Q: A leucine on a strand of the bacterial toxin RelE lies beneath three hydrophobic side chains of this antibody Fv. The sequences are numbered sequentially along each chain.

Target RelE: MAYRLRFSPAVNKQIRKLDRPVAARIKRYLMNLDLTNPRSSGKPLAGDGGFWRYRAGDYRILATISDEEIIVLVVAISHRRQVYRQK

Starting Fv: VH: QVQLQQSGPRLVRPSQTLSLTCAISGDTSSTGRAFWSWIRQSPSRGLEWLGRTLLVADGFDDYAVSVKSRITVNPDTSRNQFTLQLNSVTPEDTALYYCARERLGPSGGSFYFDYWGQGTLVTVSS VL: QSALTQPASVSGSPGQSITISCTGTSSDVDDLNYVSWYQQHPDKAPKVLLYEANKRPSGVSSRFSGSKSGNTASLTISGLQAEDQADYHCSSYVIVNEWVFGGGTKLTVL

Predicted structure:
């Protein structure tokens, strides 16, 4: 049974403001997910019950996966920064 | 029920780093489905969102443009807390600082701030 | 100057209904379906009243209701009580991963 991919309204606005090549890369990555097994790629965040993380190039995609509603909901998109500079 | 308890110094000199800690207690079953934010309040600017992190550090930190060059929000999962660091402070950074939980609404439509710390008034002065 | 504009003050008498507006003033705040509302008593932290324009968290009185028309969201308090005297803030999560708050509205109960 395939999960449905949905975007939160905030993420829809965020995607509209991204550079077109970046938005295309993110959409292409998400369209290529195995929605019959949405956990086959990406990783759970530690200490969870909630968030799953995917990566598309330099962007990280935060989602929730509901097995009850059979939905993958994208709730945030963030640019991968040089993390060591922030710490 | 979640409680947010703030701690940190109330007086900071100009050019120094403001550091505050927010400790999370109570029902921790929902802590993995939230961002954790810092918000400040002053008479001249009202409520100002500063930034957020996930409790597990994984590159989902967002910061307000006005402070982006000076701010870090650090999670500490082992202590169930997160910190604010604001570098190079000036008297304009004098404000009442709050931490808050930024949870996703049940319908997945938007986030909102459902629990707030008690507030810490920080004065930046010589 | 916030991208969300609120009146500085409103007043009402006990038992009346009052309405506080929150208006988007820029293209970055063009969809107020996701406004949240916060009540703040003196020397206290804000407390959420509404999210997603009109939804109430558990434990919030049904006297608080919300609506939206165009680029203006509204908080309505019915059956006004003395303890409703407080500041009220609206907020929205806007483009580029940033939150914006309105300037706040002081409600006086006469």
């Amino acid at each position: 049974m395939a999960y449905r991919l949905r975007f939160s309204p905030a993420v829809n606005k965020q995607i509209r403001k991204l550079d077109r090549p970046v938005a295309a890369r993110i959409k292409r990555y998400l369209m290529n997910l195995d929605l019959t097994n949405p956990r086959s790629s990406g990783k759970p965040l530690a200490g969870d019950g909630g968030f799953w993380r995917y990566r598309a190039g330099d962007y990280r995609i935060l989602a929730t996966i509901s097995d009850e509603e059979i939905i993958v909901l994208v709730v945030a998109i963030s640019h991968r920064r040089q993390v060591y500079r922030q710490k | 029920q979640v409680q947010l308890q703030q701690s940190g110094p109330r007086l900071v000199r100009p050019s120094q780093t403001l550091s505050l800690t927010c400790a999370i207690s109570g029902d921790t079953s929902s802590t993995g489905r939230a961002f954790w934010s810092w918000i400040r309040q002053s008479p001249s600017r009202g409520l100002e969102w500063l930034g957020r992190t996930l409790l597990v550090a994984d590159g989902f930190d967002d910061y307000a443009v006005s402070v982006k060059s000076r701010i870090t929000v650090n999670p500490d999962t082992s202590r169930n807390q997160f910190t604010l660091q604001l570098n190079s402070v000036t008297p304009e950074d004098t404000a009442l600082y709050y931490c808050a939980r930024e949870r996703l609404g049940p319908s997945g439509g938007s986030f909102y701030f459902d629990y707030w710390g008690q507030g810490t008034l920080v004065t930046v002065s010589s | 100057q916030s991208a969300l504009t609120q009146p500085a003050s409103v007043s009402g008498s006990p038992g009346q209904s009052i309405t506080i507006s929150c208006t988007g003033t820029s293209s970055d705040v063009d969809d107020l379906n996701y406004v949240s509302w916060y009540q703040q008593h003196p020397d206290k932290a804000p407390k959420v009243l509404l999210y997603e324009a009109n939804k109430r968290p558990s434990g919030v009185s049904s006297r608080f209701s919300g609506s939206k028309s165009g680029n203006t969201a509204s908080l309505t308090i019915s059956g006004l009580q003395a303890e409703d005297q407080a500041d009220y803030h609206c907020s929205s999560y806007v483009i580029v991963n940033e939150w914006v708050f309105g300037g706040g509205t002081k409600l006086t109960v006469l």

How does the antibody sit around that leucine?

A: Heavy-chain F35, L54 and F60 gather on it, target L62, while the light chain meets the target helix bearing P9, A10, K13, Q14 and K17. All structures and binding effects here are computed, not measured.

Q: What's the binding verdict on heavy-chain F35L with L104V?

A: Unfavorable: much weaker predicted binding. In the start, our baseline, these residues rest on target L62 and V75, respectively. Smaller side chains may fall short of those hydrophobic strand residues, but the variant has no reliable pose to confirm it.

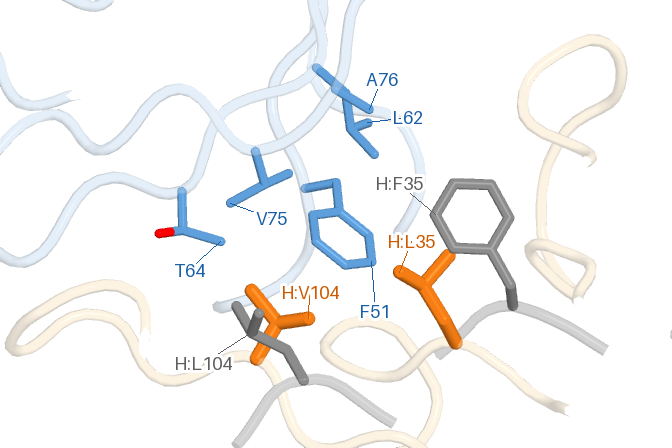
Heavy-chain F35L and L104V near target L62 and V75, with old side chains gray, new ones orange and target residues blue. Only one of the repeated predictions is pictured each time, with dashes for its possible hydrogen bonds; the description keeps to bonds found in a majority of the models.

Q: True or false: heavy-chain L54I with light-chain Y34F strengthens binding.

A: False; predicted binding is essentially unchanged, so the baseline stays. Isoleucine still meets target F51 and L62, and the ring meets target P9 without its hydroxyl. The pose shifts: heavy-chain F35 gains target F51 and V75, while heavy-chain L104 trades target V75 for L73.

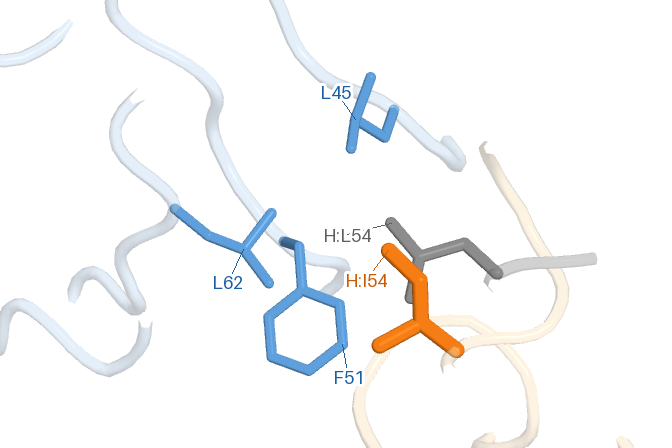
Heavy-chain L54I beside target L45, F51 and L62.

Q: Would ordering heavy-chain L54D with F60D give me a better binder?

A: No, a far worse one is predicted, with no dependable pose. Both original residues touch target L62, and heavy-chain F60 also spans target R53, R60, I61, A76 and S78. Burying carboxylates there probably costs more than the nearby arginines repay.

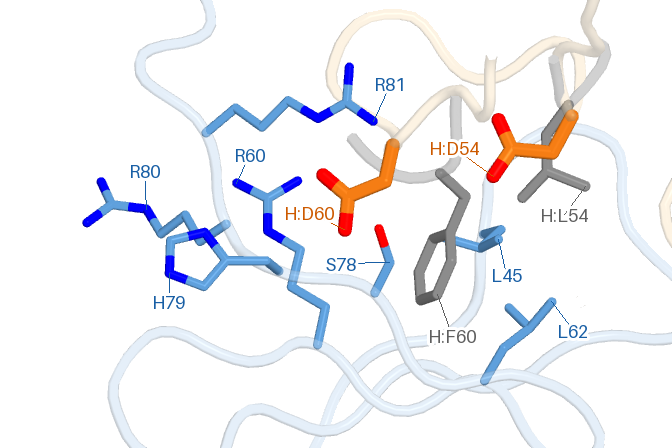
Heavy-chain L54D and F60D, laid onto the baseline pose, near target R60, L62 and S78.

Q: What's the verdict on light-chain D31E with Y93V?

A: Unfavorable: weaker predicted binding. The aspartate lies against target K13 and the tyrosine against target A10. Glutamate keeps the charge, so losing the ring is a tempting explanation, but the changes come together and the new placement is uncertain.

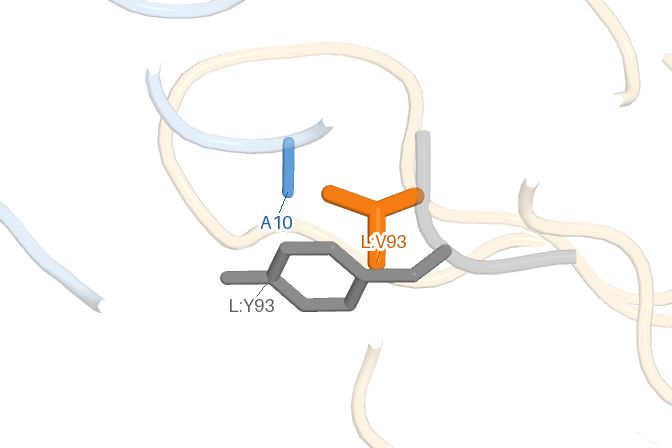
Light-chain Y93V beside target A10.

Q: True or false: heavy-chain A34I with light-chain N97V strengthens binding.

A: False; modelled binding gets weaker, and the pose is unresolved. Valine's side chain cannot replace the asparagine's hydrogen bond to target Q14, and isoleucine may crowd a spot where alanine only grazes target F51.

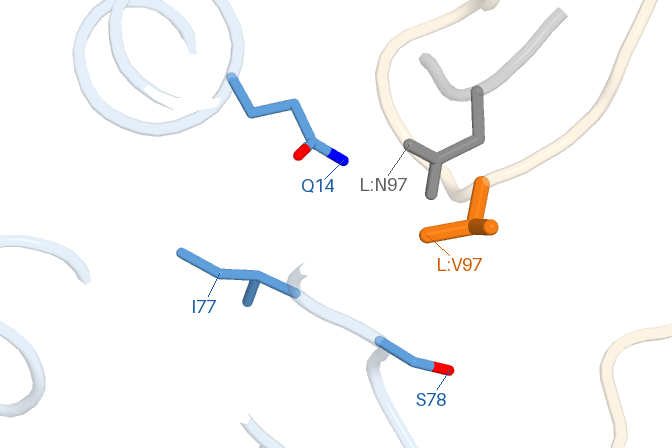
Light-chain N97V near target Q14, I77 and S78.

Q: Would heavy-chain G32A, R33Y, F35M and D61G together give me a better binder?

A: No, a worse one is expected. In the baseline, the arginine hydrogen-bonds to the backbone of target G49 and the phenylalanine covers target L62. The glycine skims target G50 and F51, and the aspartate target S78 and R81. Without a trustworthy new pose, the cause stays open.

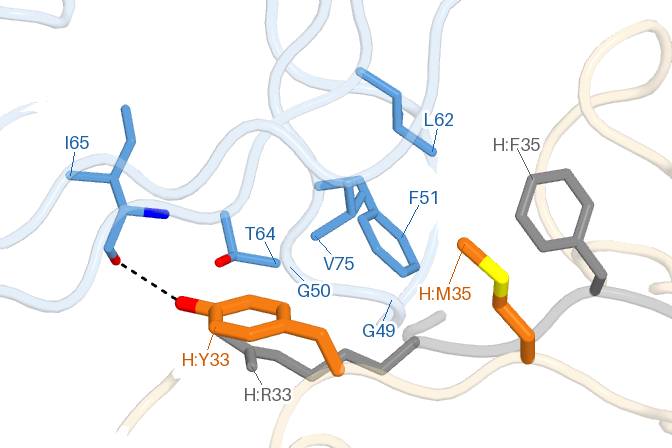
Heavy-chain R33Y and F35M near target G49, G50, F51 and L62.

Q: What's the verdict on heavy-chain L54F with F60E?

A: Unfavorable: computed binding weakens, and no pose is convincing. Glutamate replaces the ring spread across the target's strands, while phenylalanine may be too bulky where leucine fits against target F51 and L62. Either could be responsible.

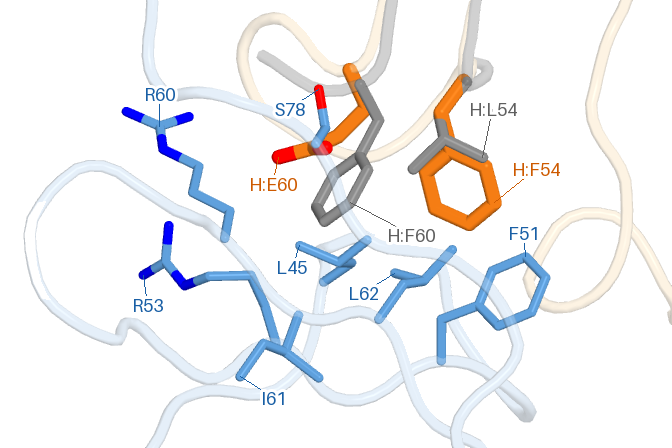
Heavy-chain L54F and F60E, laid onto the baseline pose, near target F51, R60 and L62.

Q: True or false: heavy-chain R33K with light-chain I95A strengthens binding.

A: True, predicted binding improves greatly, and this becomes the baseline. Lysine keeps the hydrogen bond to target G49 and lies along target G49, G50 and F51, leaving T64. Alanine gives up isoleucine's contacts with target K13 and K17, and heavy-chain F60 gains target I77. Slimmer side chains may let the antibody settle better, though neither change is isolated.

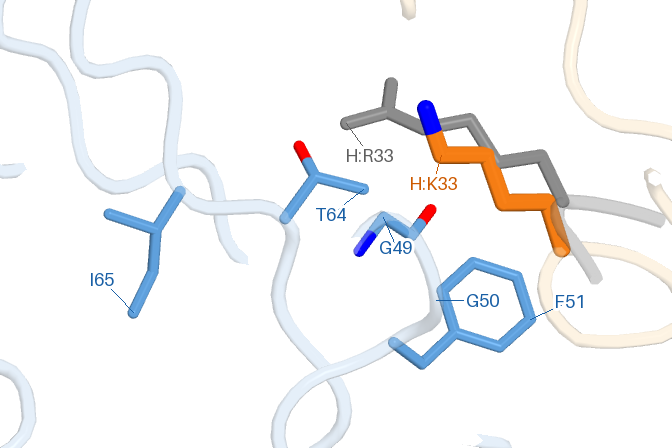
Heavy-chain R33K beside target G49, G50, F51 and T64.

Q: Would ordering light-chain D30W with N97L improve on that?

A: No, it is predicted to bind worse. Tryptophan merely brushes target K13, where aspartate forms a salt bridge. Leucine leans on target Q14 but loses the asparagine's hydrogen bond, which in this baseline goes to the backbone of target I77. Hydrophobic bulk seems a poor substitute for these polar links.

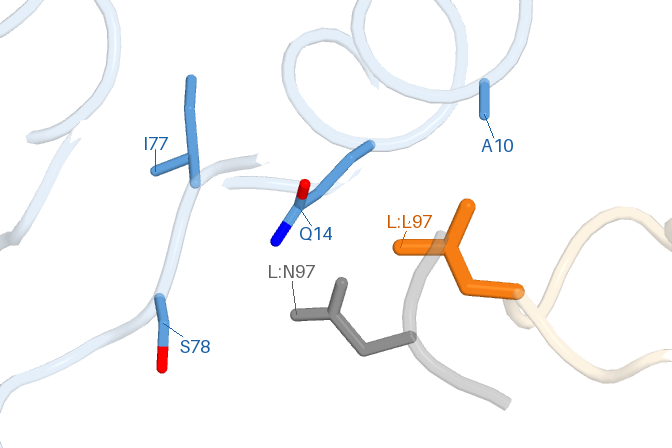
Light-chain N97L near target Q14 and I77.

Q: What's the verdict on heavy-chain A57P and P106R with light-chain Y93E and E98K?

A: Favorable: stronger predicted binding, so all four join the baseline. Neither heavy-chain position holds a lasting target contact, before or after. Light-chain E93 meets target A10 as tyrosine does, and light-chain K98 newly grazes target Q14 and I77. These contacts don't explain the gain, but the tyrosine ring appears dispensable here.

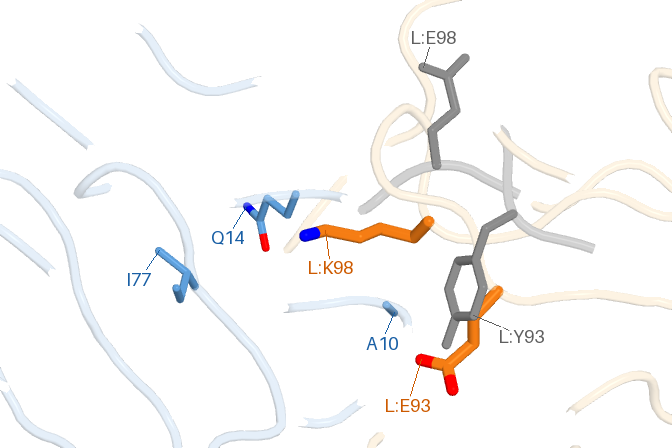
Light-chain Y93E and E98K near target A10, Q14 and I77.

Q: True or false: heavy-chain K33Q with D58G strengthens binding.

A: False; modelled binding gets much weaker. Lysine rests on target G49 and G50, and glutamine stays on that loop, hydrogen-bonding to it. Glycine loses the aspartate's faint contact with target R53, and a backbone hydrogen bond between heavy-chain G32 and target F51 disappears. Lost charge attraction or a looser antibody loop may contribute.

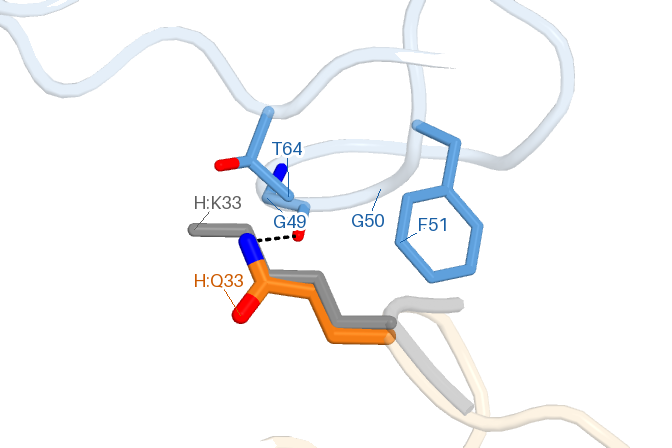
Heavy-chain K33Q beside target G49, G50 and F51.

Q: Would heavy-chain F35W with light-chain D28S give me a better binder?

A: No, a much worse one is expected. Tryptophan retains the contacts with target L62 and A76. Serine keeps a backbone hydrogen bond to target K13 but forfeits the salt bridge to target K17, a plausible cost. Heavy-chain G32 again loses its bond to target F51, although heavy-chain V56 gains target A46.

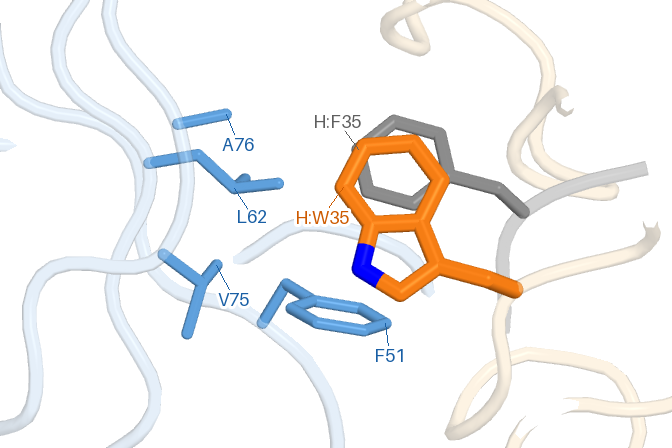
Heavy-chain F35W near target F51, L62 and A76.

Q: What's the verdict on heavy-chain S30G with G108R?

A: Favorable: computed binding strengthens, and both carry forward. Where glycine hardly reaches target L73, arginine lies against it and forms a salt bridge with target E69. That is the likelier source of the gain, as heavy-chain position 30 has no stable target contact either way. Heavy-chain D61 also pairs with target R60. The bond from heavy-chain G32 to target F51 goes here too, so it seems inessential.

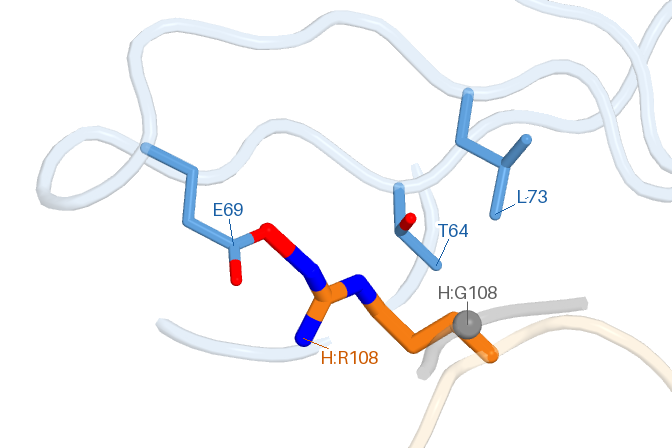
Heavy-chain G108R near target E69 and L73.

Q: True or false: heavy-chain D58G with R103H strengthens binding.

A: False; predicted binding drops sharply. The aspartate now forms a salt bridge with target R53, whereas glycine only skims target R60. Neither residue at heavy-chain position 103 steadily engages the target. Both variants containing heavy-chain D58G fare badly, which implicates it without isolating it.

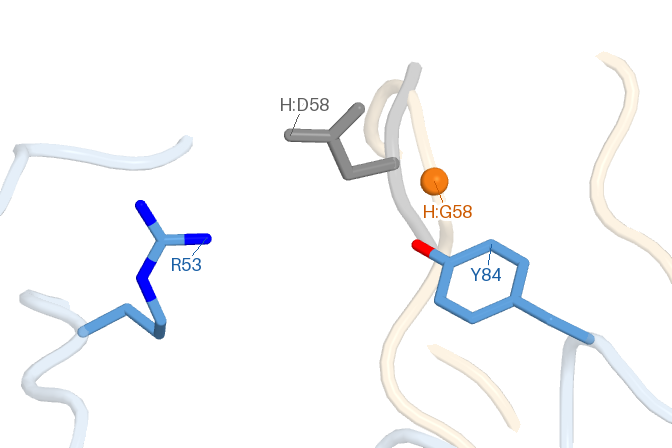
Heavy-chain D58G near target R53 and Y84.

Q: Would ordering heavy-chain G109K with light-chain D28L give me a better binder?

A: No, a far worse one is predicted. Glycine lightly touches target S8 and P9, while lysine sits near target R6, probably repelling it. Leucine loses the aspartate's links to target K13 and K17. The pose shifts, adding light-chain contacts with target A10, V11 and K13 but shedding heavy-chain ones with target R60, V75 and S78.

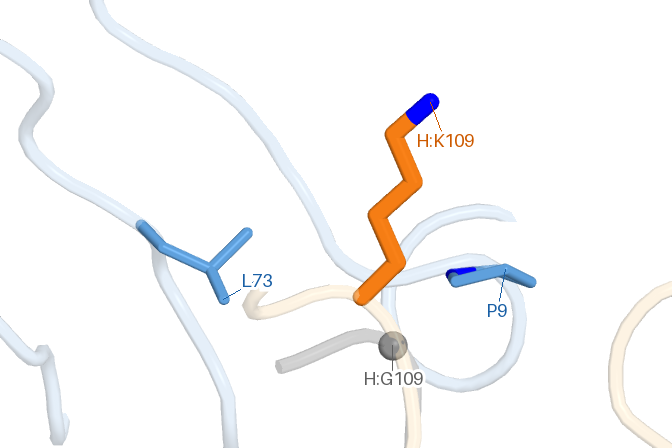
Heavy-chain G109K near target P9 and L73.

Q: What's the verdict on heavy-chain T31I with light-chain W99H?

A: Favorable: stronger modelled binding, making this the baseline. Neither position has a persistent target contact before or after, so the contacts offer no explanation. An effect on the antibody's own loops is possible.

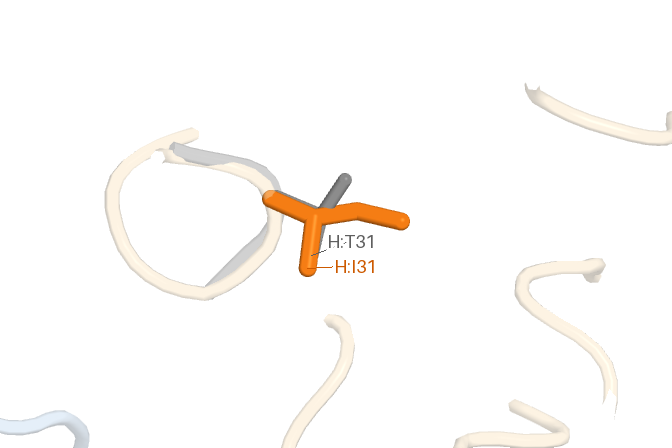
Heavy-chain T31I, with no target residue close enough to draw.

Q: True or false: heavy-chain F111M with light-chain Y34L strengthens binding.

A: False; predicted binding gets weaker. Phenylalanine covers target F51 and V75, but methionine scarcely reaches the latter, suggesting that a broad ring fits better. Leucine preserves the contact with target P9. Heavy-chain R108 also loses its salt bridge, and heavy-chain Y63 and I71 let go of target R81.

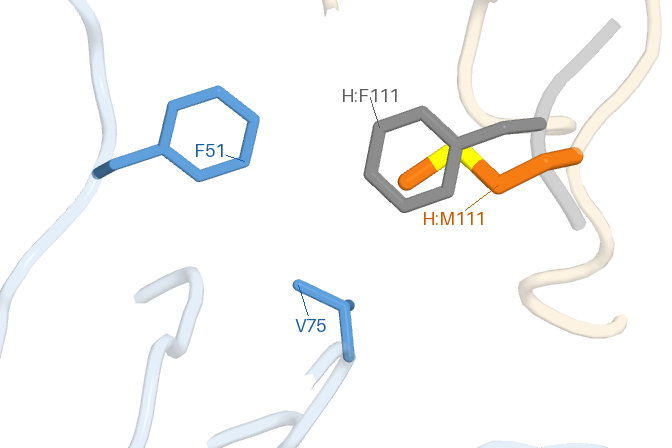
Heavy-chain F111M beside target F51 and V75.

Q: Which design comes out best overall?

A: The one carrying heavy-chain S30G, T31I, R33K, A57P, P106R and G108R with light-chain Y93E, I95A, E98K and W99H. It is predicted to bind far better than the start, with a confidently modelled interface.

Its sequence: VH: QVQLQQSGPRLVRPSQTLSLTCAISGDTSGIGKAFWSWIRQSPSRGLEWLGRTLLVPDGFDDYAVSVKSRITVNPDTSRNQFTLQLNSVTPEDTALYYCARERLGRSRGSFYFDYWGQGTLVTVSS VL: QSALTQPASVSGSPGQSITISCTGTSSDVDDLNYVSWYQQHPDKAPKVLLYEANKRPSGVSSRFSGSKSGNTASLTISGLQAEDQADYHCSSEVAVNKHVFGGGTKLTVL

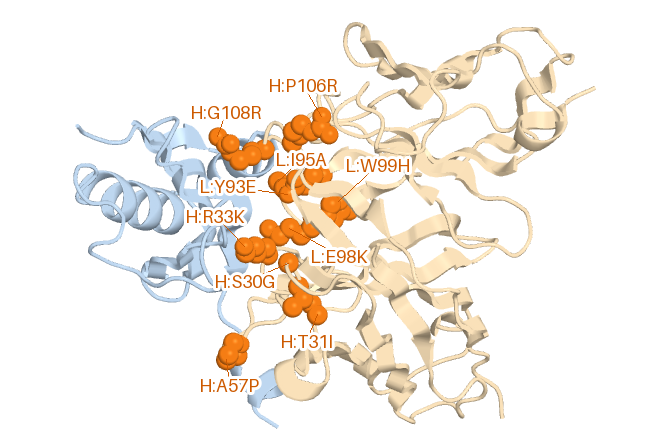
The final complex, with the target pale blue, the binder pale orange and side chains that differ from the start as orange spheres.

Q: So what does RelE want from a binder?

A: The predictions favor a hydrophobic core, with heavy-chain F35, L54 and F60 around target L62, and heavy-chain L104 and F111 on target V75. Around it, they favor complementary charges: heavy-chain D58 facing target K43 and R53, heavy-chain D61 facing target R60, heavy-chain R108 reaching target E69, and light-chain D28 and D30 meeting target K17 and K13. Heavy-chain K33 along the target's glycine loop, paired with a small light-chain A95 by the helix, also does well.

Since every variant combines changes, lessons about single positions remain inferences. Still, the predictions argue against shrinking the core side chains or making them acidic, removing the aspartates that face the target's basic residues, or placing a positive charge beside target R6.